# Minibinder design against a DUF4240 protein

The target is a DUF4240 domain-containing protein from Cutaneotrichosporon, possibly just one domain of it.

Target sequence: MATLTPDDFWATIASAWSQVRGGKHATSAICTKRSYLRPAAVLAINALLPDMLKALERSLRSYSKADLRAWDEYVHAAVDELNRPDVRAALDSASDDSFMFARAWIVCAGREYYACVEGMPAAFAVHYQWADDILSTAQRACRQPRQGRRSMSESRRIRHQNDEM

Starting binder: MPTKEELKENIDFLEFILKARPGTEELIKLIKEVKGYSIEDVEKVAEEFKEKGGYEYALAENYLKTAAEVKKIEEQ

Folding the sequences together gives this model.
């Protein structure tokens, strides 16, 4: 039985950022109304994102199978909530895949920025950012459980995600 | 248009993030030295960093371009 709530989902992302030096500063900066800082915040998030995603995957390795399924449902639901014409226009996405990866990047940037884009996409969305690795993090965590349990004897790996940063 | 103070805040933020990255000590020393160069030379080094690629050099490029803008304001 899954116990993971939407608040727990976002808290897990926030916790992953807190484990990376500079992560809290970068995720706070991307929400700024002072637009002069946002391009620097984008660079900062992209520079730290690989380390954040590794921390996130490590955290998920201790989750039950039910909570990992719930995680996967929450991340896809969050991405799907931004599947709107106004968000696509604000992101200037060229294809359906680039639009999905841009929305995944917004989820990676955390709850606060996600809410900013959801509510005011033209004011907060940034062009041409890409992150799809968060969409497969639960599957990877399932294959490599924290305590060596063999509930999932999977060896498959997501190869391209770490290279697309 | 950002003020000089806003640009300096941006420089401080970029330096902080760059310091959080491992193995950037020498790059930080370099950009602090370069920001004392002429505007033309600062912008030239920033363009060289753009060509190197990678997130550390992108942070350093942005630092130098912002520093060049501060210098332009100070020299007016």
């Amino acid at each position: 039985m899954a116990t993971l709530t939407p608040d727990d989902f976002w808290a897990t992302i926030a916790s992953a950022w807190s484990q990376v030096r500079g992560g809290k500063h970068a995720t706070s900066a991307i929400c700024t109304k002072r637009s002069y800082l946002r391009p620097a915040a984008v660079l900062a998030i992209n520079a730290l994102l690989p380390d954040m995603l590794k921390a996130l995957e490590r955290s998920l390795r201790s989750y039950s199978k039910a909570d990992l399924r719930a995680w996967d449902e929450y991340v896809h639901a969050a991405v799907d909530e931004l599947n709107r014409p106004d968000v696509r226009a604000a992101l200037d996405s060229a294809s359906d895949d680039s639009f999905m990866f841009a929305r995944a990047w917004i989820v990676c940037a955390g709850r606060e920025y996600y809410a900013c884009v959801e509510g005011m996409p033209a004011a907060f969305a940034v062009h041409y950012q890409w992150a799809d690795d968060i969409l497969s993090t639960a599957q990877r965590a399932c294959r490599q459980p924290r305590q060596g349990r063999r509930s999932m004897s999977e060896s498959r790996r997501i190869r391209h995600q770490n290279d697309e940063m | 248009m950002p003020t000089k103070e806003e640009l300096k805040e941006n420089i401080d933020f970029l330096e902080f993030i760059l310091k959080a990255r491992p193995g950037t000590e020498e790059l930080i020393k370099l950009i602090k030295e370069v920001k004392g160069y002429s505007i033309e030379d600062v912008e030239k080094v920033a363009e060289e960093f753009k060509e190197k690629g990678g997130y550390e050099y992108a942070l350093a490029e942005n630092y130098l371009k912002t520093a060049a803008e501060v210098k332009k304001i100070e020299e007016q």

All structures and effects on binding here are computed, not measured.

## 1. I17M

Problem: In the starting design, our current lead, I17 in helix 1 rests against target G22 and A44. What does I17M do?

Solution: The result is a large predicted loss, with no reliable placement on the target. These small residues may suit compact, branched isoleucine better than long, flexible methionine.

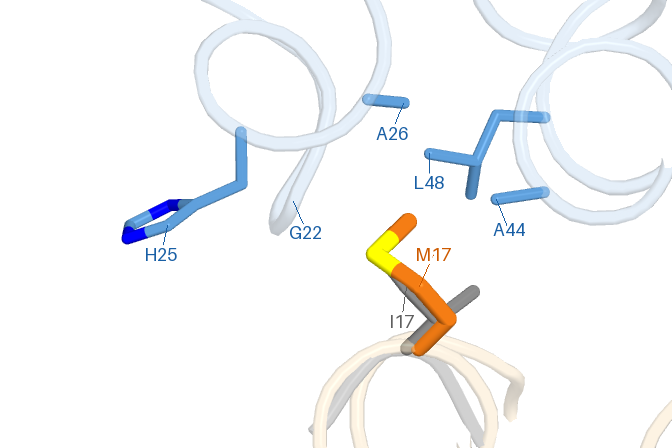
Binder I17M near target G22 and A44, with the old side chain gray, the new one orange and target residues blue. Each close-up shows one of several predicted models, with close polar atoms joined by dashes; only those that persist from model to model count as bonds in the text.

## 2. E6Q and Y55K

Problem: Binder E6 in helix 1 has no consistent partner, while Y55 in helix 4 lies against target N46 and A47. How does E6Q with Y55K fare?

Solution: This mutant ranks far lower, and its binding position is uncertain. Both mutations make the binder more positive, but neither can be blamed individually.

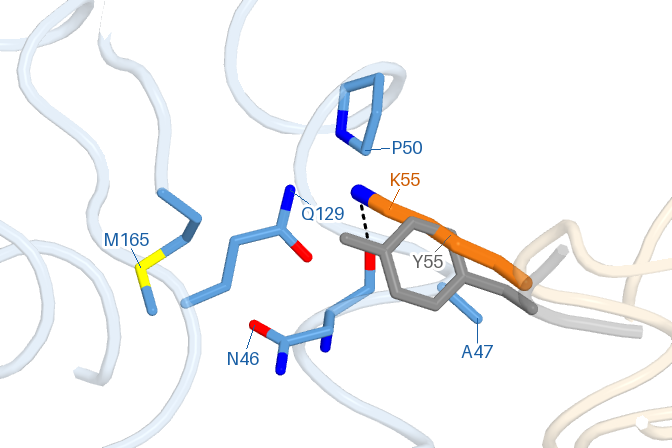
Binder Y55K near target N46 and A47.

## 3. E6Q and I17M

Problem: What if E6Q, at a position without steady contacts, accompanies I17M, which faces target G22 and A44?

Solution: The pair is predicted to be very damaging and yields no trustworthy complex. I17M alone behaves similarly, so this says little about glutamine.

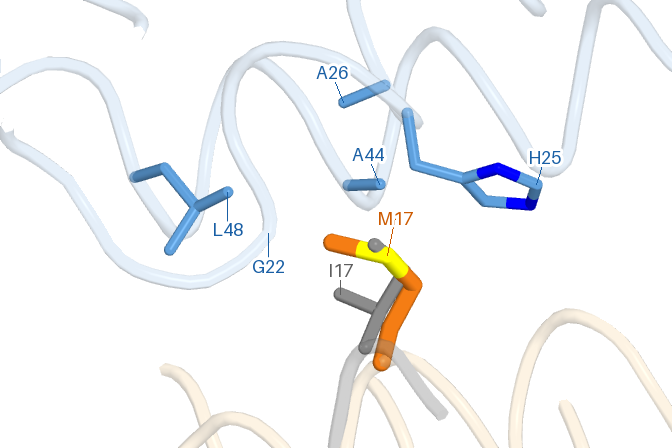
Binder I17M beside target G22, A26 and A44.

## 4. F16Y and Y55K

Problem: Binder F16 in helix 1 touches target H25, and Y55 touches target N46 and A47. What follows from F16Y with Y55K?

Solution: Predicted binding diminishes sharply. Y16 keeps target H25 and adds G22, while K55 keeps both partners and hydrogen-bonds to the N46 backbone. These contacts do not explain the loss.

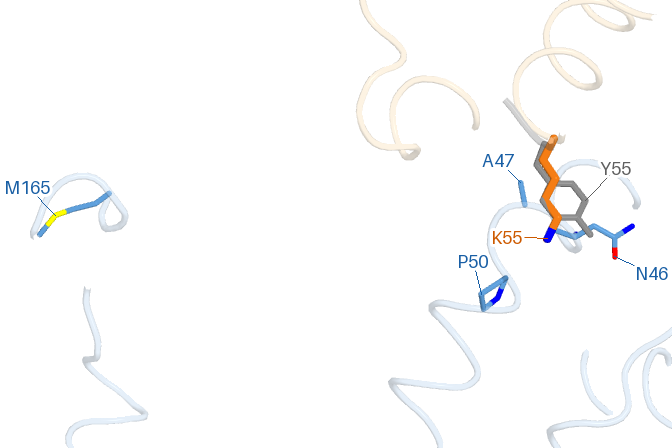
Binder Y55K with target N46, A47 and P50.

## 5. E6F and Y55M

Problem: E6F puts a ring where the binder has no regular contact, and Y55M removes one from beside target N46 and A47. What is the effect?

Solution: The mutant ranks far below the current lead and has no dependable pose. The two contributions cannot be separated.

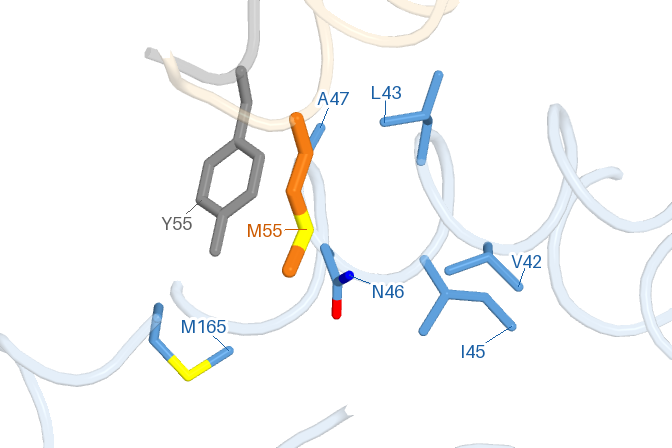
Binder Y55M, laid onto the earlier pose, near target L43, N46 and A47.

## 6. L59Y

Problem: Binder L59 in helix 4 meets target L43. How does L59Y compare?

Solution: It is predicted to be very harmful, leaving the docking uncertain. A bulky ring with a polar tip probably fits this leucine-to-leucine contact poorly.

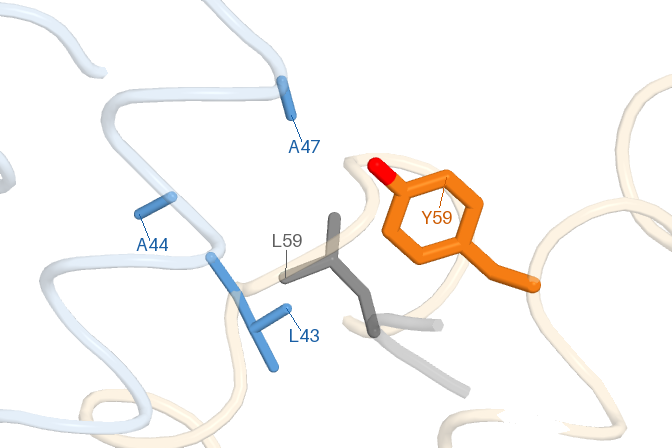
Binder L59Y, laid onto the earlier pose, near target L43, A44 and A47.

## 7. R21V and L59M

Problem: The binder's loop residue R21 touches target A47 and L48, hydrogen-bonds to the A47 backbone and forms a salt bridge with D51. Binder L59 touches target L43. What do R21V and L59M do together?

Solution: They give a large predicted loss and no convincing pose. Valine cannot make arginine's polar bonds, but the methionine could equally be responsible.

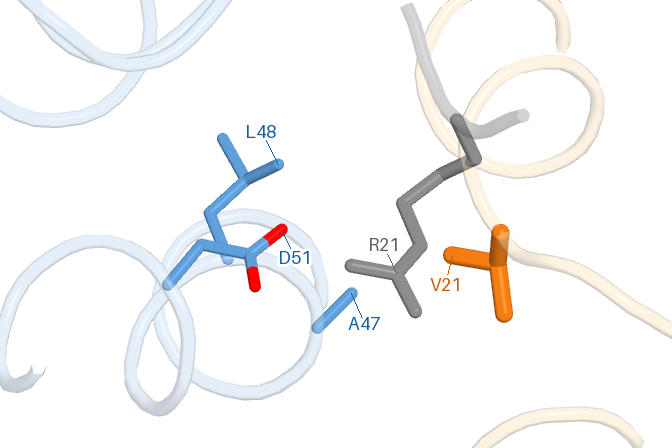
Binder R21V near target A47, L48 and D51.

## 8. R21I and D41E

Problem: Binder R21 engages target A47, L48 and D51, while binder D41 in helix 3 has no steady target contact. How does R21I with D41E rank?

Solution: It ranks higher and becomes the current lead. I21 only grazes target A47, and E41 still lacks a partner, so the salt bridge appears dispensable. The contacts do not explain the gain, and neither mutation is tested alone.

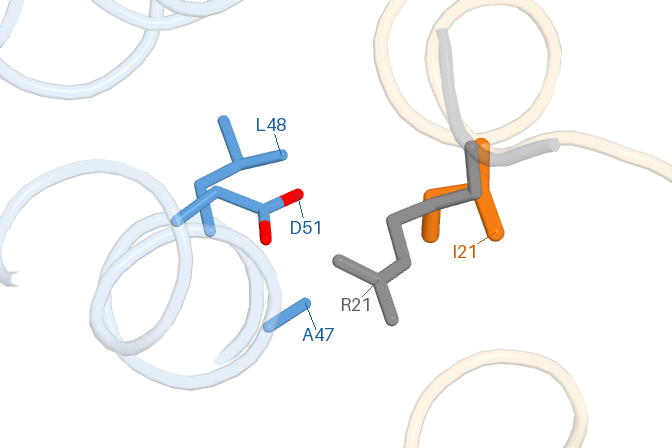
Binder R21I near target A47, L48 and D51.

## 9. F13M and L59I

Problem: Binder F13 in helix 1 nestles among target H25, A26, A29, A40, A41 and A44, and L59 meets target L43. What comes of F13M with L59I?

Solution: The pair is predicted to diminish binding greatly, and no clear pose emerges. The alanine-rich surface may need a broad ring, although the change at 59 could also matter.

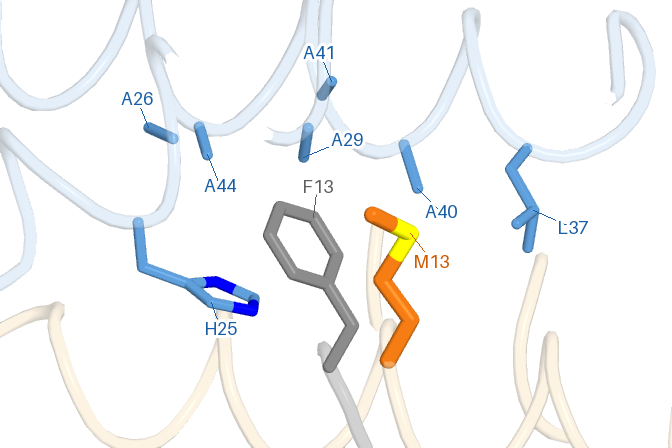
Binder F13M among target H25, A26, A29, A40, A41 and A44.

## 10. I17M

Problem: Binder I17 still touches target G22 and A44. What does I17M do now that I21 and E41 are present?

Solution: The mutant ranks lower. M17 keeps both partners and reaches target H25 and A26 too, which suggests that shape matters more here than extra reach.

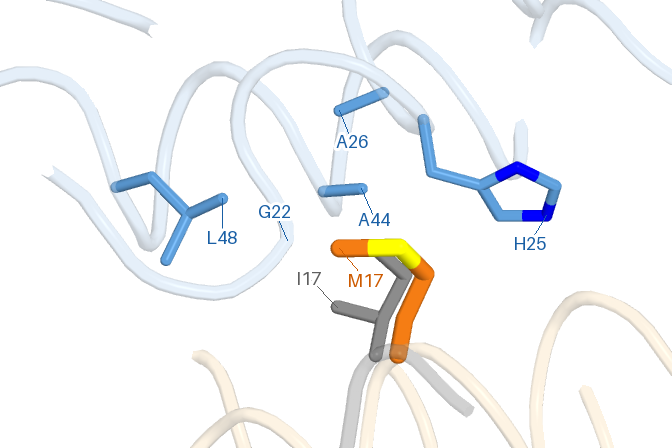
Binder I17M with target G22, H25, A26 and A44.

## 11. E6Q and Y55K

Problem: In the current lead, E6 touches target Y36, and Y55 touches target N46 and A47. How does E6Q with Y55K fare in this setting?

Solution: The pair brings a predicted gain and is carried forward. Q6 keeps target Y36, while K55 leaves N46, stays against A47 and hydrogen-bonds to its backbone. Binder N10 gains a hydrogen bond to the target Y36 backbone, and F13 reaches target L37.

The same pair ranks far lower in mutant 2, before R21I and D41E. Perhaps lysine near target A47 is acceptable only once the binder's positively charged R21 has left that area.

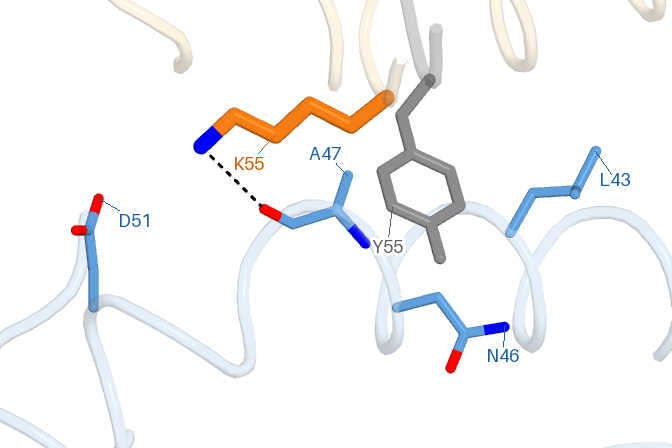
Binder Y55K near target N46, A47 and D51.

## 12. I21F and K55L

Problem: Binder I21 now touches target L48, and K55 hydrogen-bonds to the target A47 backbone. What happens with I21F and K55L?

Solution: A large predicted loss follows. F21 touches target R21, G22 and L48, while L55 touches target A44, A47 and L48 without the hydrogen bond. The binder shifts, and its P2 and N10 lose their hold on target Y36 and L37. The new hydrophobic contacts may pull it out of register.

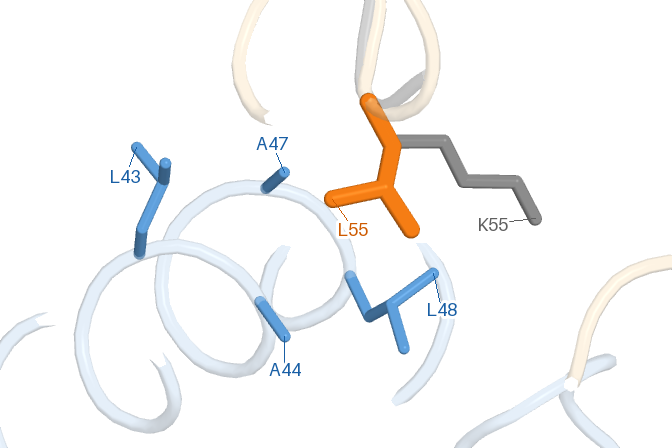
Binder K55L near target A44, A47 and L48, with the old binder laid onto the new pose.

## 13. P2L

Problem: Binder P2, in the N-terminal loop, leans on target Y36. What does P2L do?

Solution: It is predicted to boost binding and joins the current lead. L2 keeps target Y36, and target L37 gains contact with binder E9 while losing F13. Leucine may cover the tyrosine ring better than rigid proline does.

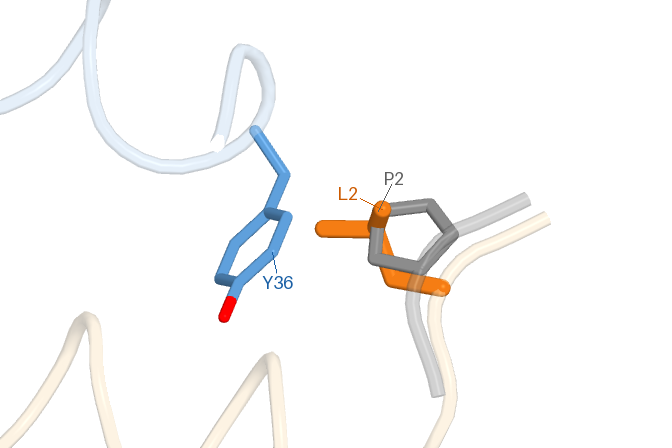
Binder P2L beside target Y36.

## 14. E9V

Problem: Binder E9 in helix 1 forms a salt bridge with target R34, hydrogen-bonds to Y36 and touches Y36 and L37. What is the effect of E9V?

Solution: It is predicted to be tolerated, ranking about the same, so the current lead keeps E9. V9 touches only target Y36, and binder F13 regains target L37. The polar bonds may add little, or the new packing may compensate.

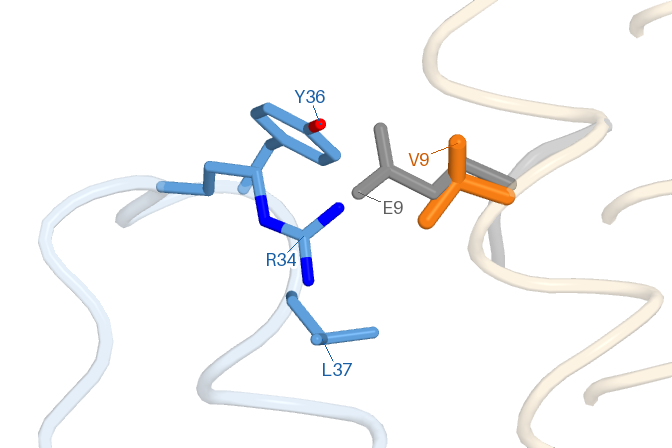
Binder E9V near target R34, Y36 and L37.

## 15. I17L

Problem: Binder I17 now touches just target A44. How does its isomer, introduced by I17L, compare?

Solution: The mutant ranks far lower and is not kept. L17 touches target A40 as well as A44, while binder F13 loses A44. Leucine branches farther from the backbone and may crowd the neighboring ring.

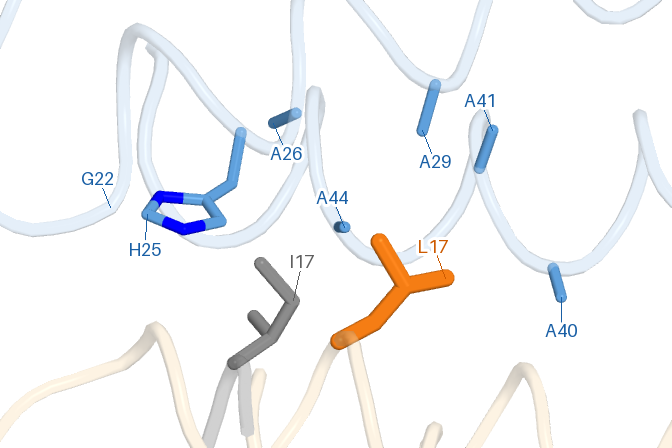
Binder I17L near target G22, A40 and A44.

## What this target wants

The best design is mutant 13, carrying P2L, E6Q, R21I, D41E and Y55K. It ranks far above the start, with a confidently predicted interface.

Final binder: MLTKEQLKENIDFLEFILKAIPGTEELIKLIKEVKGYSIEEVEKVAEEFKEKGGKEYALAENYLKTAAEVKKIEEQ

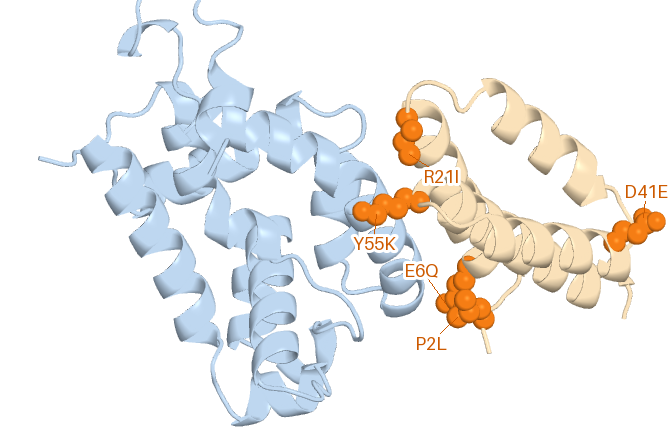
The final complex, with the target pale blue, the binder pale orange and side chains that differ from the start as orange spheres.

The predictions favor a largely hydrophobic core on binder helix 1. F13 covers target H25, A29, A40, A41 and A44, flanked by binder L14 on target A40 and F16 on target H25. Binder position 17, against target A44, prefers isoleucine to methionine or leucine.

At one end, binder L2, Q6, E9 and N10 gather around target Y36 and L37. Leucine is favored over proline at 2, while the charge at 9 appears optional. At the other end, binder I21 meets target L48 and K55 meets target A47. Both arrive with partner mutations, and mutants with K55 rank higher only after R21I and D41E. Binder L59 and N62 cover target L43, and every mutant replacing L59 ranks far lower, though only tyrosine is tested alone.

The predictions argue against reshaping binder position 17, placing tyrosine at 59, or combining F21 with L55. Added contacts do not by themselves signal better predicted binding.